Substitutions in a nanobody designed against an ArsR-type helix-turn-helix protein

The starting design is a 112-residue nanobody that sits side-on against an HTH arsR-type domain-containing protein from Formimonas warabiya, using its framework as well as its CDR loops. All structures and binding outcomes here are computed by a model, and none is measured.

Target sequence: MFASLGNQTRLHVVEFLSRGPASVREIAEGVGIKQSITSQHLAVLQHAGITVCRREGQQHYYSLRGPRIVQILQLAEEFYELNRENLNHLWEGESE

Starting nanobody: EVQLVESGGGLVQAGGSLRLSCVASGIIDSNSAMAWYRQPPGNERDWVATIVGSDTFYADSVKGRFTVSRDNAKNTLYLQMNSLEPEDTATYYCWDQYSQIWGQGTLVTVSS

Predicted structure:
């Protein structure tokens, strides 16, 4: 789970989804990235159990599995602001 | 199991007001997000407003005109829509994060 959040773009995707479900196109536009890149990040998040994908009509919507991930993000951002160098190291140190 | 049922839609003239309700039958979590979306005819479903706890968030197109609220004792989400415009014509859906389900929708038609 934490490794999947060690990417600043993936954190922005999680923040965007805090408002509710969105399609890949809406996420890509809201975060300011290409749809193909958005799909790759969503695949990582879904594998980590952070997001769910559900079909509604002709569209696939991604949403946060629950409110606890938003709470985790808020705590991480608070810690990041207080301990910027150390937190950057943790988030950037994503390796196998 | 949760079901979400929207009501309160109808025909209204531009400048008018409507209040939509979304009643949840079953367990919902007041700390989880609930949201309103709308689908204009022939278009994709767009985000309108979200409430989580006491915090509210709005799409730019509805800020100052729409107010989202919830009554946890009644398991009901509300959308107060004021100063309605023809561009607000859509089927309005509620969504609940805890159950991850959508309602069936209620149609709002704003005539000029």
């Amino acid at each position: 789970m934490f490794a999947s959040l060690g990417n600043q773009t993936r954190l922005h995707v999680v923040e965007f989804l805090s408002r509710g479900p969105a399609s890949v196109r809406e996420i890509a536009e809201g975060v300011g990235i290409k749809q193909s890149i958005t799909s790759q990040h969503l695949a990582v998040l879904q594998h980590a159990g952070i997001t769910v994908c559900r079909r509604e009509g002709q569209q696939h919507y991604y949403s946060l599995r629950g409110p606890r991930i938003v709470q985790i993000l808020q705590l991480a951002e608070e810690f990041y602001e207080l301990n910027r160098e150390n937190l950057n190291h943790l988030w950037e140190g994503e390796s196998e | 199991e949760v079901q979400l049922v929207e009501s309160g839609g109808g025909l209204v003239q531009a400048g008018g007001s409507l209040r939509l309700s979304c009643v949840a039958s079953g367990i919902i979590d007041s700390n989880s997000a609930m949201a309103w979306y709308r689908q204009p005819p022939g278009n994709e479903r767009d985000w309108v407003a979200t409430i989580v706890g006491s915090d509210t968030f709005y799409a730019d197109s509805v800020k100052g005109r729409f107010t989202v609220s919830r009554d946890n004792a009644k398991n009901t989400l509300y959308l107060q829509m004021n100063s309605l415009e023809p561009e607000d014509t859509a089927t309005y859906y509620c969504w609940d994060q805890y159950s991850q389900i959508w309602g069936q929708g209620t149609l709002v038609t704003v005539s000029s």

Numbering runs sequentially along each chain and follows no antibody scheme. Binder Y37, W95 and W102 gather around P21 in a target loop, while binder W47 and T50 lie against target R19 at the end of the preceding helix. In CDR3, Q97 and Q100 follow the target from S63 to P67. Framework E44 and R45 form salt bridges with target R25 and E56, respectively, and binder D46 sits near the similarly charged target E26.

Variant 1. The substitutions are S32W, W95Q and Q100W. Binder S32 grazes target P67, W95 rests on target G20, P21 and S63, and Q100 lies against target R54 while hydrogen bonding to S63 and the backbone of L64 and R65. Predicted binding is greatly reduced, and the starting design stays. The model cannot place this variant reliably, plausibly because two well-connected CDR3 side chains change at once.

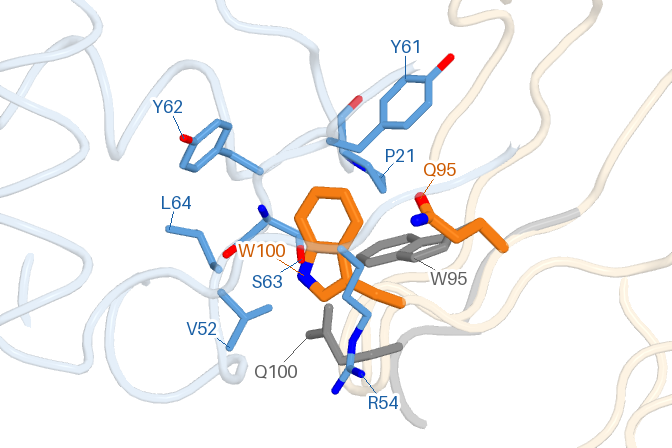
Q100W and W95Q laid onto the earlier pose near target P21, R54, S63 and L64, with old side chains gray, new ones orange and target residues blue. Dashes in these pictures mark polar contacts in a single prediction; some don't hold up in repeat predictions, and the text doesn't count them.

Variant 2. T50S removes a methyl group from a CDR2 residue that leans on target R19 and hydrogen bonds to its backbone. The variant is inferior by the score and is dropped. No dependable pose emerges. Serine keeps the hydroxyl, so the cost may be lost packing against R19.

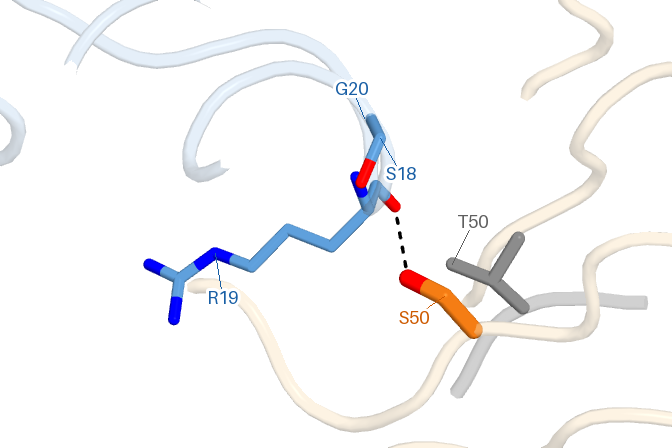
T50S beside target S18, R19 and G20.

Variant 3. N31Y enlarges a CDR1 residue that only brushes target P67. Predicted binding is essentially unchanged, so N31 remains. The tyrosine lies against target Q71 and bonds to it through its own backbone, and binder D29 gains a salt bridge with target R68, while binder Q97 leaves target G66. Extra contacts at this edge bring no evident advantage.

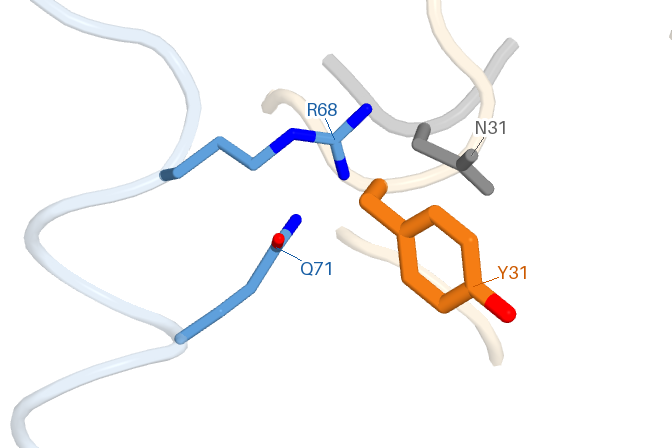
N31Y with target R68 and Q71.

Variant 4. S32W and S99L replace two serines, the first just reaching target P67 and the second without a lasting contact. The predicted effect is positive, making this the best design so far. W32 now spreads across target R65, G66 and P67, while L99 still finds no partner. The tryptophan is the likelier contributor, since glycine and proline offer a surface on which a broad ring can lie.

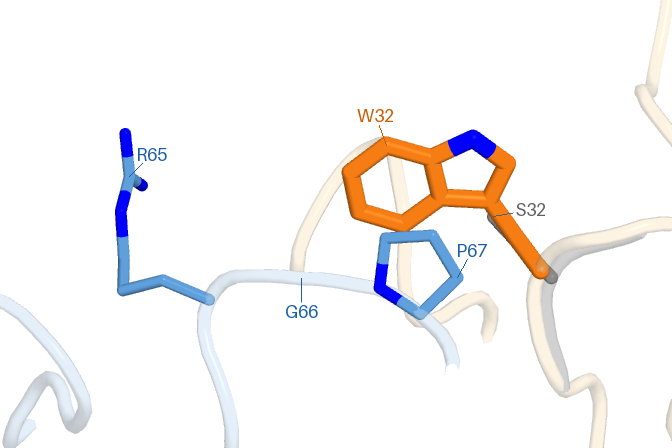
S32W with target R65, G66 and P67.

Variant 5. W32Y and W95Q exchange the tryptophans covering target R65 to P67 and target G20, P21 and S63, respectively. By the model, the variant is much less likely to bind, and both tryptophans stay. Its placement is uncertain. Shrinking two broad contact surfaces probably costs packing, though their shares cannot be separated.

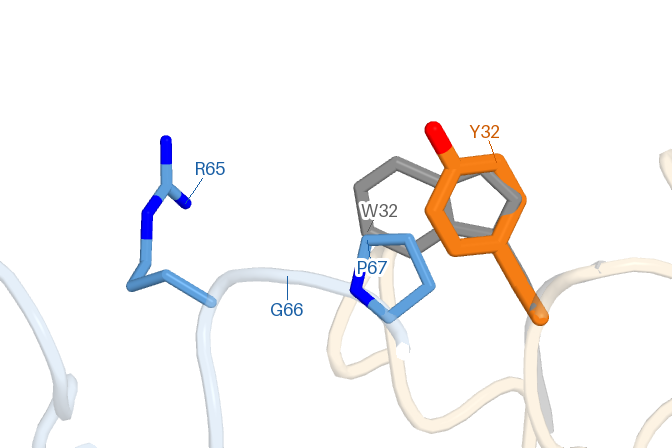
W32Y laid onto the earlier pose beside target R65, G66 and P67.

Variant 6. T50S is now made in the design carrying W32 and L99, where the threonine still contacts target R19 and bonds to its backbone. The predicted effect is strongly negative, and T50 is retained. Again the model settles on no pose, suggesting that the added CDR1 contact cannot replace packing at R19.

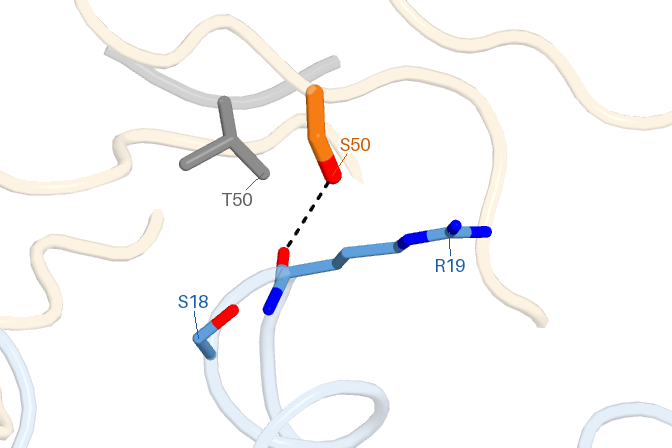
T50S next to target S18 and R19.

Variant 7. G53D adds a charge at a CDR2 position with no persistent contact, and W95L replaces the ring lying on target G20, P21 and S63. This variant is far inferior by the score and is set aside. There is no reliable structure to inspect. Leucine may be too small to stand in for the flat indole, or losing glycine may strain CDR2.

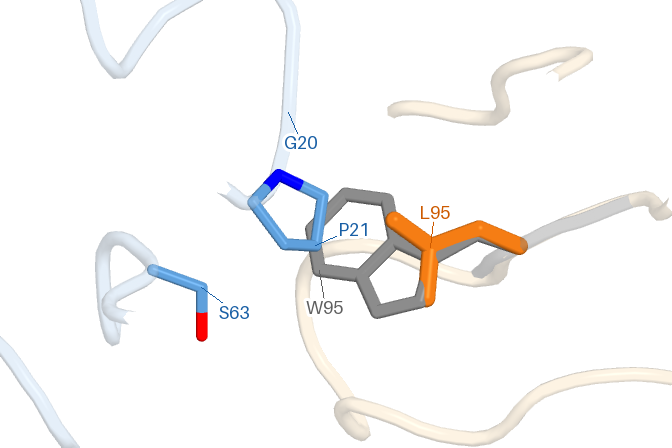
W95L laid onto the earlier pose with target G20, P21 and S63.

Variant 8. W32F trims the ring covering target R65 to P67, and A35V enlarges a residue that skims target R19. Predicted binding is sharply reduced, so neither is kept. The nanobody shifts: F32 covers only P67, and V35 lightly meets target R19 and G20. Binder E44 loses a hydrogen bond to target Q59 and binder T50 its packing on R19, although binder D46 moves clear of target E26. Either the smaller ring or the bulkier valine could drive the shift.

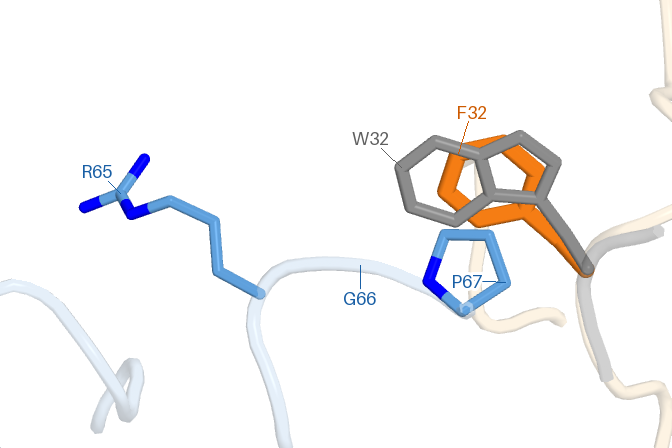
W32F with target R65, G66 and P67.

Variant 9. V52R puts a long, charged side chain at a CDR2 position where valine makes no consistent contact. The model finds the variant more likely to bind, and it becomes the best design so far. R52 hydrogen bonds to the backbone of target S18, and binder Q97 returns to target G66. Arginine probably suits this spot because it can reach the end of the helix, where backbone carbonyls are often free to accept a bond.

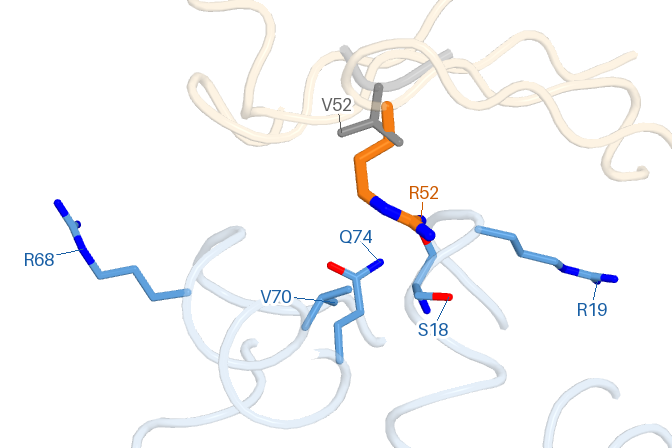
V52R among target S18, R19, R68, V70 and Q74.

Variant 10. A33L, T50S and L99S come together. Binder A33 and L99 have no stable partners, while T50 touches target R19 and bonds to its backbone. Predicted binding is improved, and all three pass into the best design so far. S50 keeps the hydrogen bond but loses the packing, L33 now presses on R19, and S99 grazes target R54. Binder W95 loses contact with target G20, and binder Q97 a bond to the backbone of target G66. Leucine may supply the packing that the threonine provided, which would explain why T50S is tolerated here after failing twice alone.

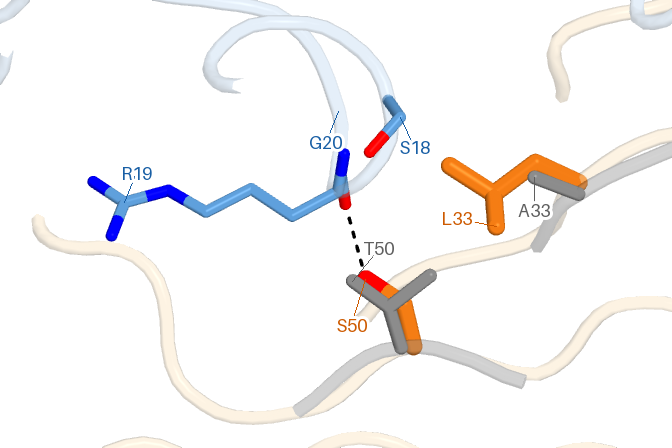
T50S and A33L around target S18, R19 and G20.

Variant 11. The substitutions are R52I, S99W and Q100S. Binder R52 bonds to the backbone of target S18, S99 brushes target R54, and Q100 bonds to target S63 and the L64 backbone. The score rates this variant far inferior, and it is discarded. Neither I52 nor W99 holds a contact, S100 only rests against R54, and binder Q97 leaves target G66. Lost hydrogen bonds on both sides of the site are the likely cause.

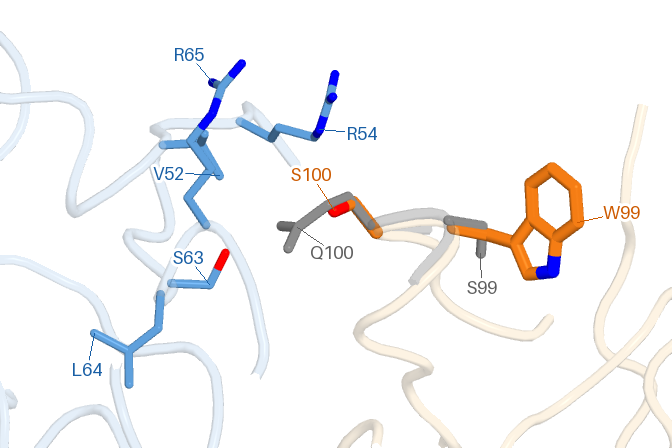
Q100S and S99W near target R54, S63, L64 and R65.

Variant 12. W32G removes the ring on target G66 and P67, Y98D changes a residue with no regular contact, and Q100N shortens the amide bonded to target S63 and L64. The modelled result is much less likely to bind and is not kept. Its pose is unresolved. Glycine cannot supply the ring's surface, and asparagine may fall short of the glutamine's partners.

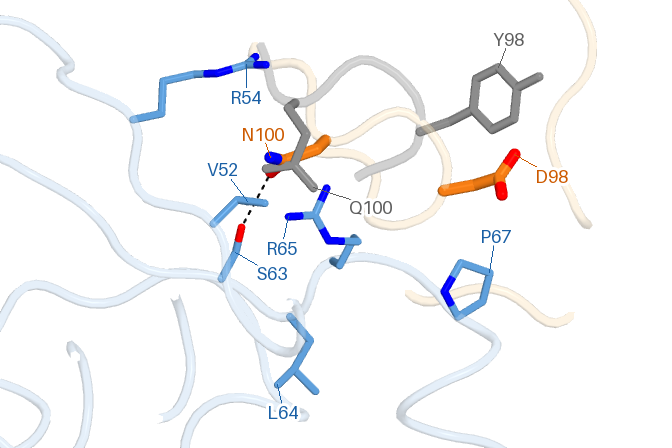
Q100N and Y98D near target R54, S63, L64 and P67.

Variant 13. I101Q puts a polar side chain at a CDR3 position that only skims target R54. The predicted effect is neutral, and I101 stays. Glutamine makes the same glancing contact, so this position seems to contribute little.

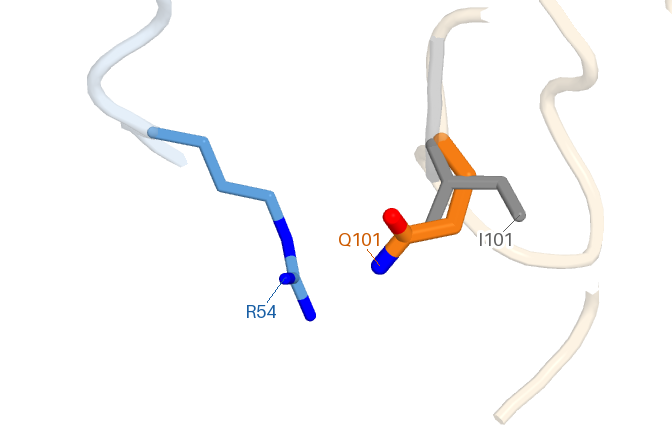
I101Q beside target R54.

Variant 14. W32Y alters the ring on target G66 and P67, and Q97Y replaces a glutamine that touches G66 and bonds to the backbone of target L64. Predicted binding falls steeply, and both are rejected. The model offers no trustworthy placement. Tyrosine may cover too little at position 32, crowd the target backbone at position 97, or both.

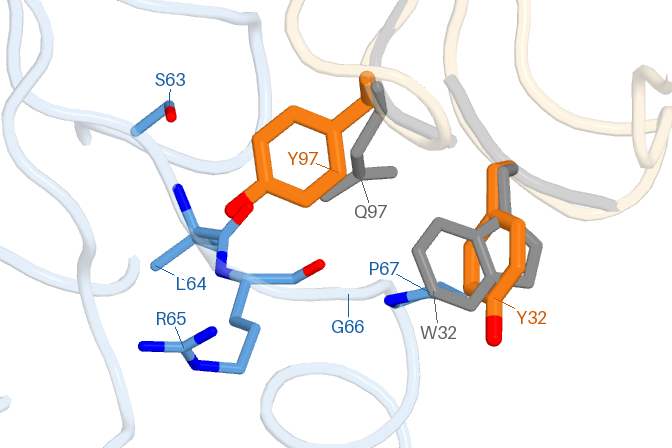
Q97Y and W32Y laid onto the earlier pose along target S63 to P67.

Variant 15. L33I moves the branch point of the side chain resting on target R19. The predicted effect is negative, so L33 remains. I33 lies against target S18 instead. Binder R52 gains a bond to target Q74, and binder W95 and Q97 recover their G20 contact and G66 backbone bond on the target. These gains apparently do not make up for leaving R19, suggesting that shape matters here as well as hydrophobicity.

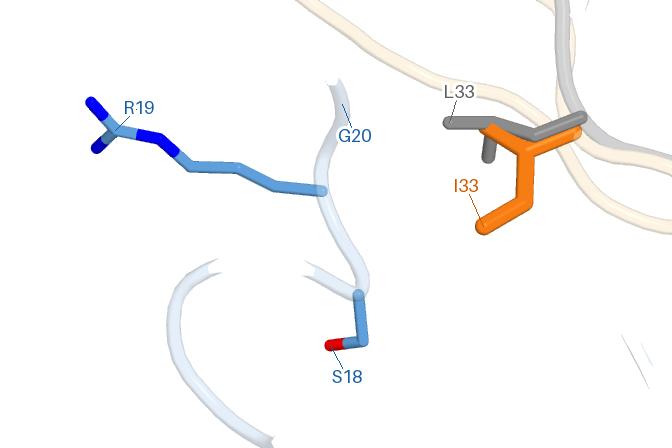
L33I with target S18, R19 and G20.

Variant 16. W32S and S50T restore two starting residues, replacing the ring on target G66 and P67 and the serine bonded to the backbone of target R19. By the score, the variant is far inferior, and it is dropped. S32 makes no lasting contact. T50 keeps the bond and adds packing on R19, binder W47 loses its own bond to that backbone, and binder Q97 picks up P67. The missing ring is the likeliest cause, although threonine may also disturb its neighbours.

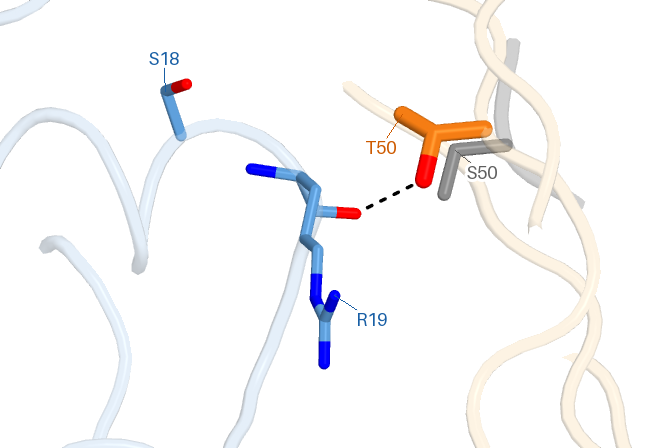
S50T next to target S18 and R19.

Variant 17. N31H changes the CDR1 asparagine at the fringe of target P67. The variant is about as likely to bind, by the model, and N31 is retained. Histidine touches P67 just as lightly, and binder Q97 gains a bond to the backbone of target G66. As with tyrosine, position 31 appears too peripheral to matter much.

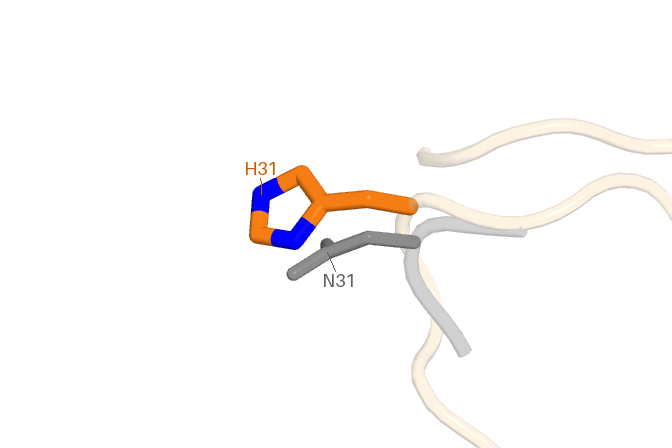
N31H, with no target residue near enough to be drawn.

Variant 18. L33I, W95P and Q100E change the leucine on target R19, the tryptophan on target P21 and S63, and the glutamine bonded to target S63 and L64. Predicted binding is greatly reduced, and none is adopted. No pose can be assigned with confidence. L33I is already unfavorable alone, proline removes the ring and may distort the backbone, and glutamate cannot donate hydrogen bonds as an amide does.

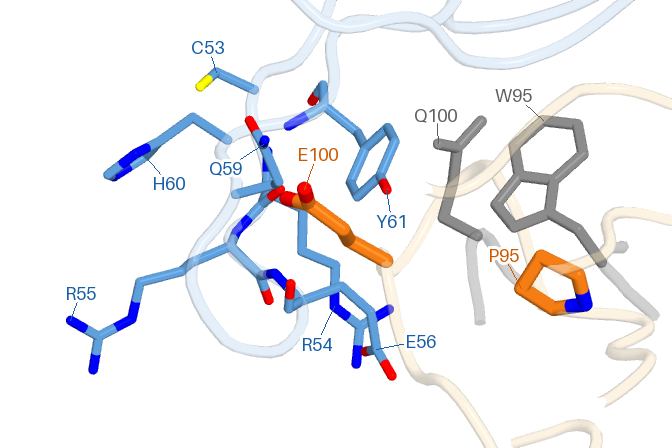
Q100E and W95P laid onto the earlier pose near target R54, E56, Q59 and Y61.

The best design overall is variant 10, which differs from the start by S32W, A33L, T50S and V52R, position 99 having returned to serine. It is far superior to the starting design by the score, and the model has moderate confidence in its interface.

Final nanobody: EVQLVESGGGLVQAGGSLRLSCVASGIIDSNWLMAWYRQPPGNERDWVASIRGSDTFYADSVKGRFTVSRDNAKNTLYLQMNSLEPEDTATYYCWDQYSQIWGQGTLVTVSS

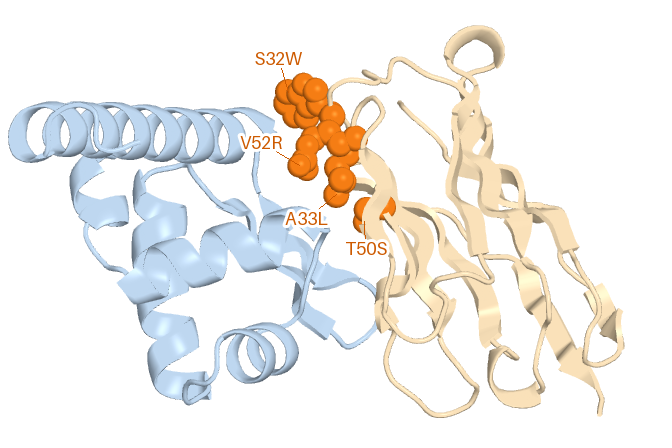
The final complex, with the target pale blue, the binder pale orange and the side chains that differ from the start as orange spheres.

The predictions favor a binder that surrounds target P21 with aromatic rings, here Y37, W95 and W102, and lays a tryptophan at position 32 over target G66 and P67. At the helix end, they favor a long hydrogen bond donor such as arginine at binder position 52 for target S18, and nonpolar packing on target R19, supplied by binder W47 and L33 alongside a hydroxyl at position 50. Binder glutamines 97 and 100 provide neutral hydrogen bonding along target S63 and L64. The framework salt bridges to target R25 and E56 persist, although no variant tests them.

The predictions argue against serine at binder position 50 without nearby packing on target R19, and against isoleucine in place of binder L33. Every variant that replaces binder W32, W95, Q97 or Q100 fares much worse, though always with several substitutions at once, so these residues are best kept even if their individual weights are uncertain. The changes tried at the binder's peripheral positions 31 and 101 offer no predicted gain.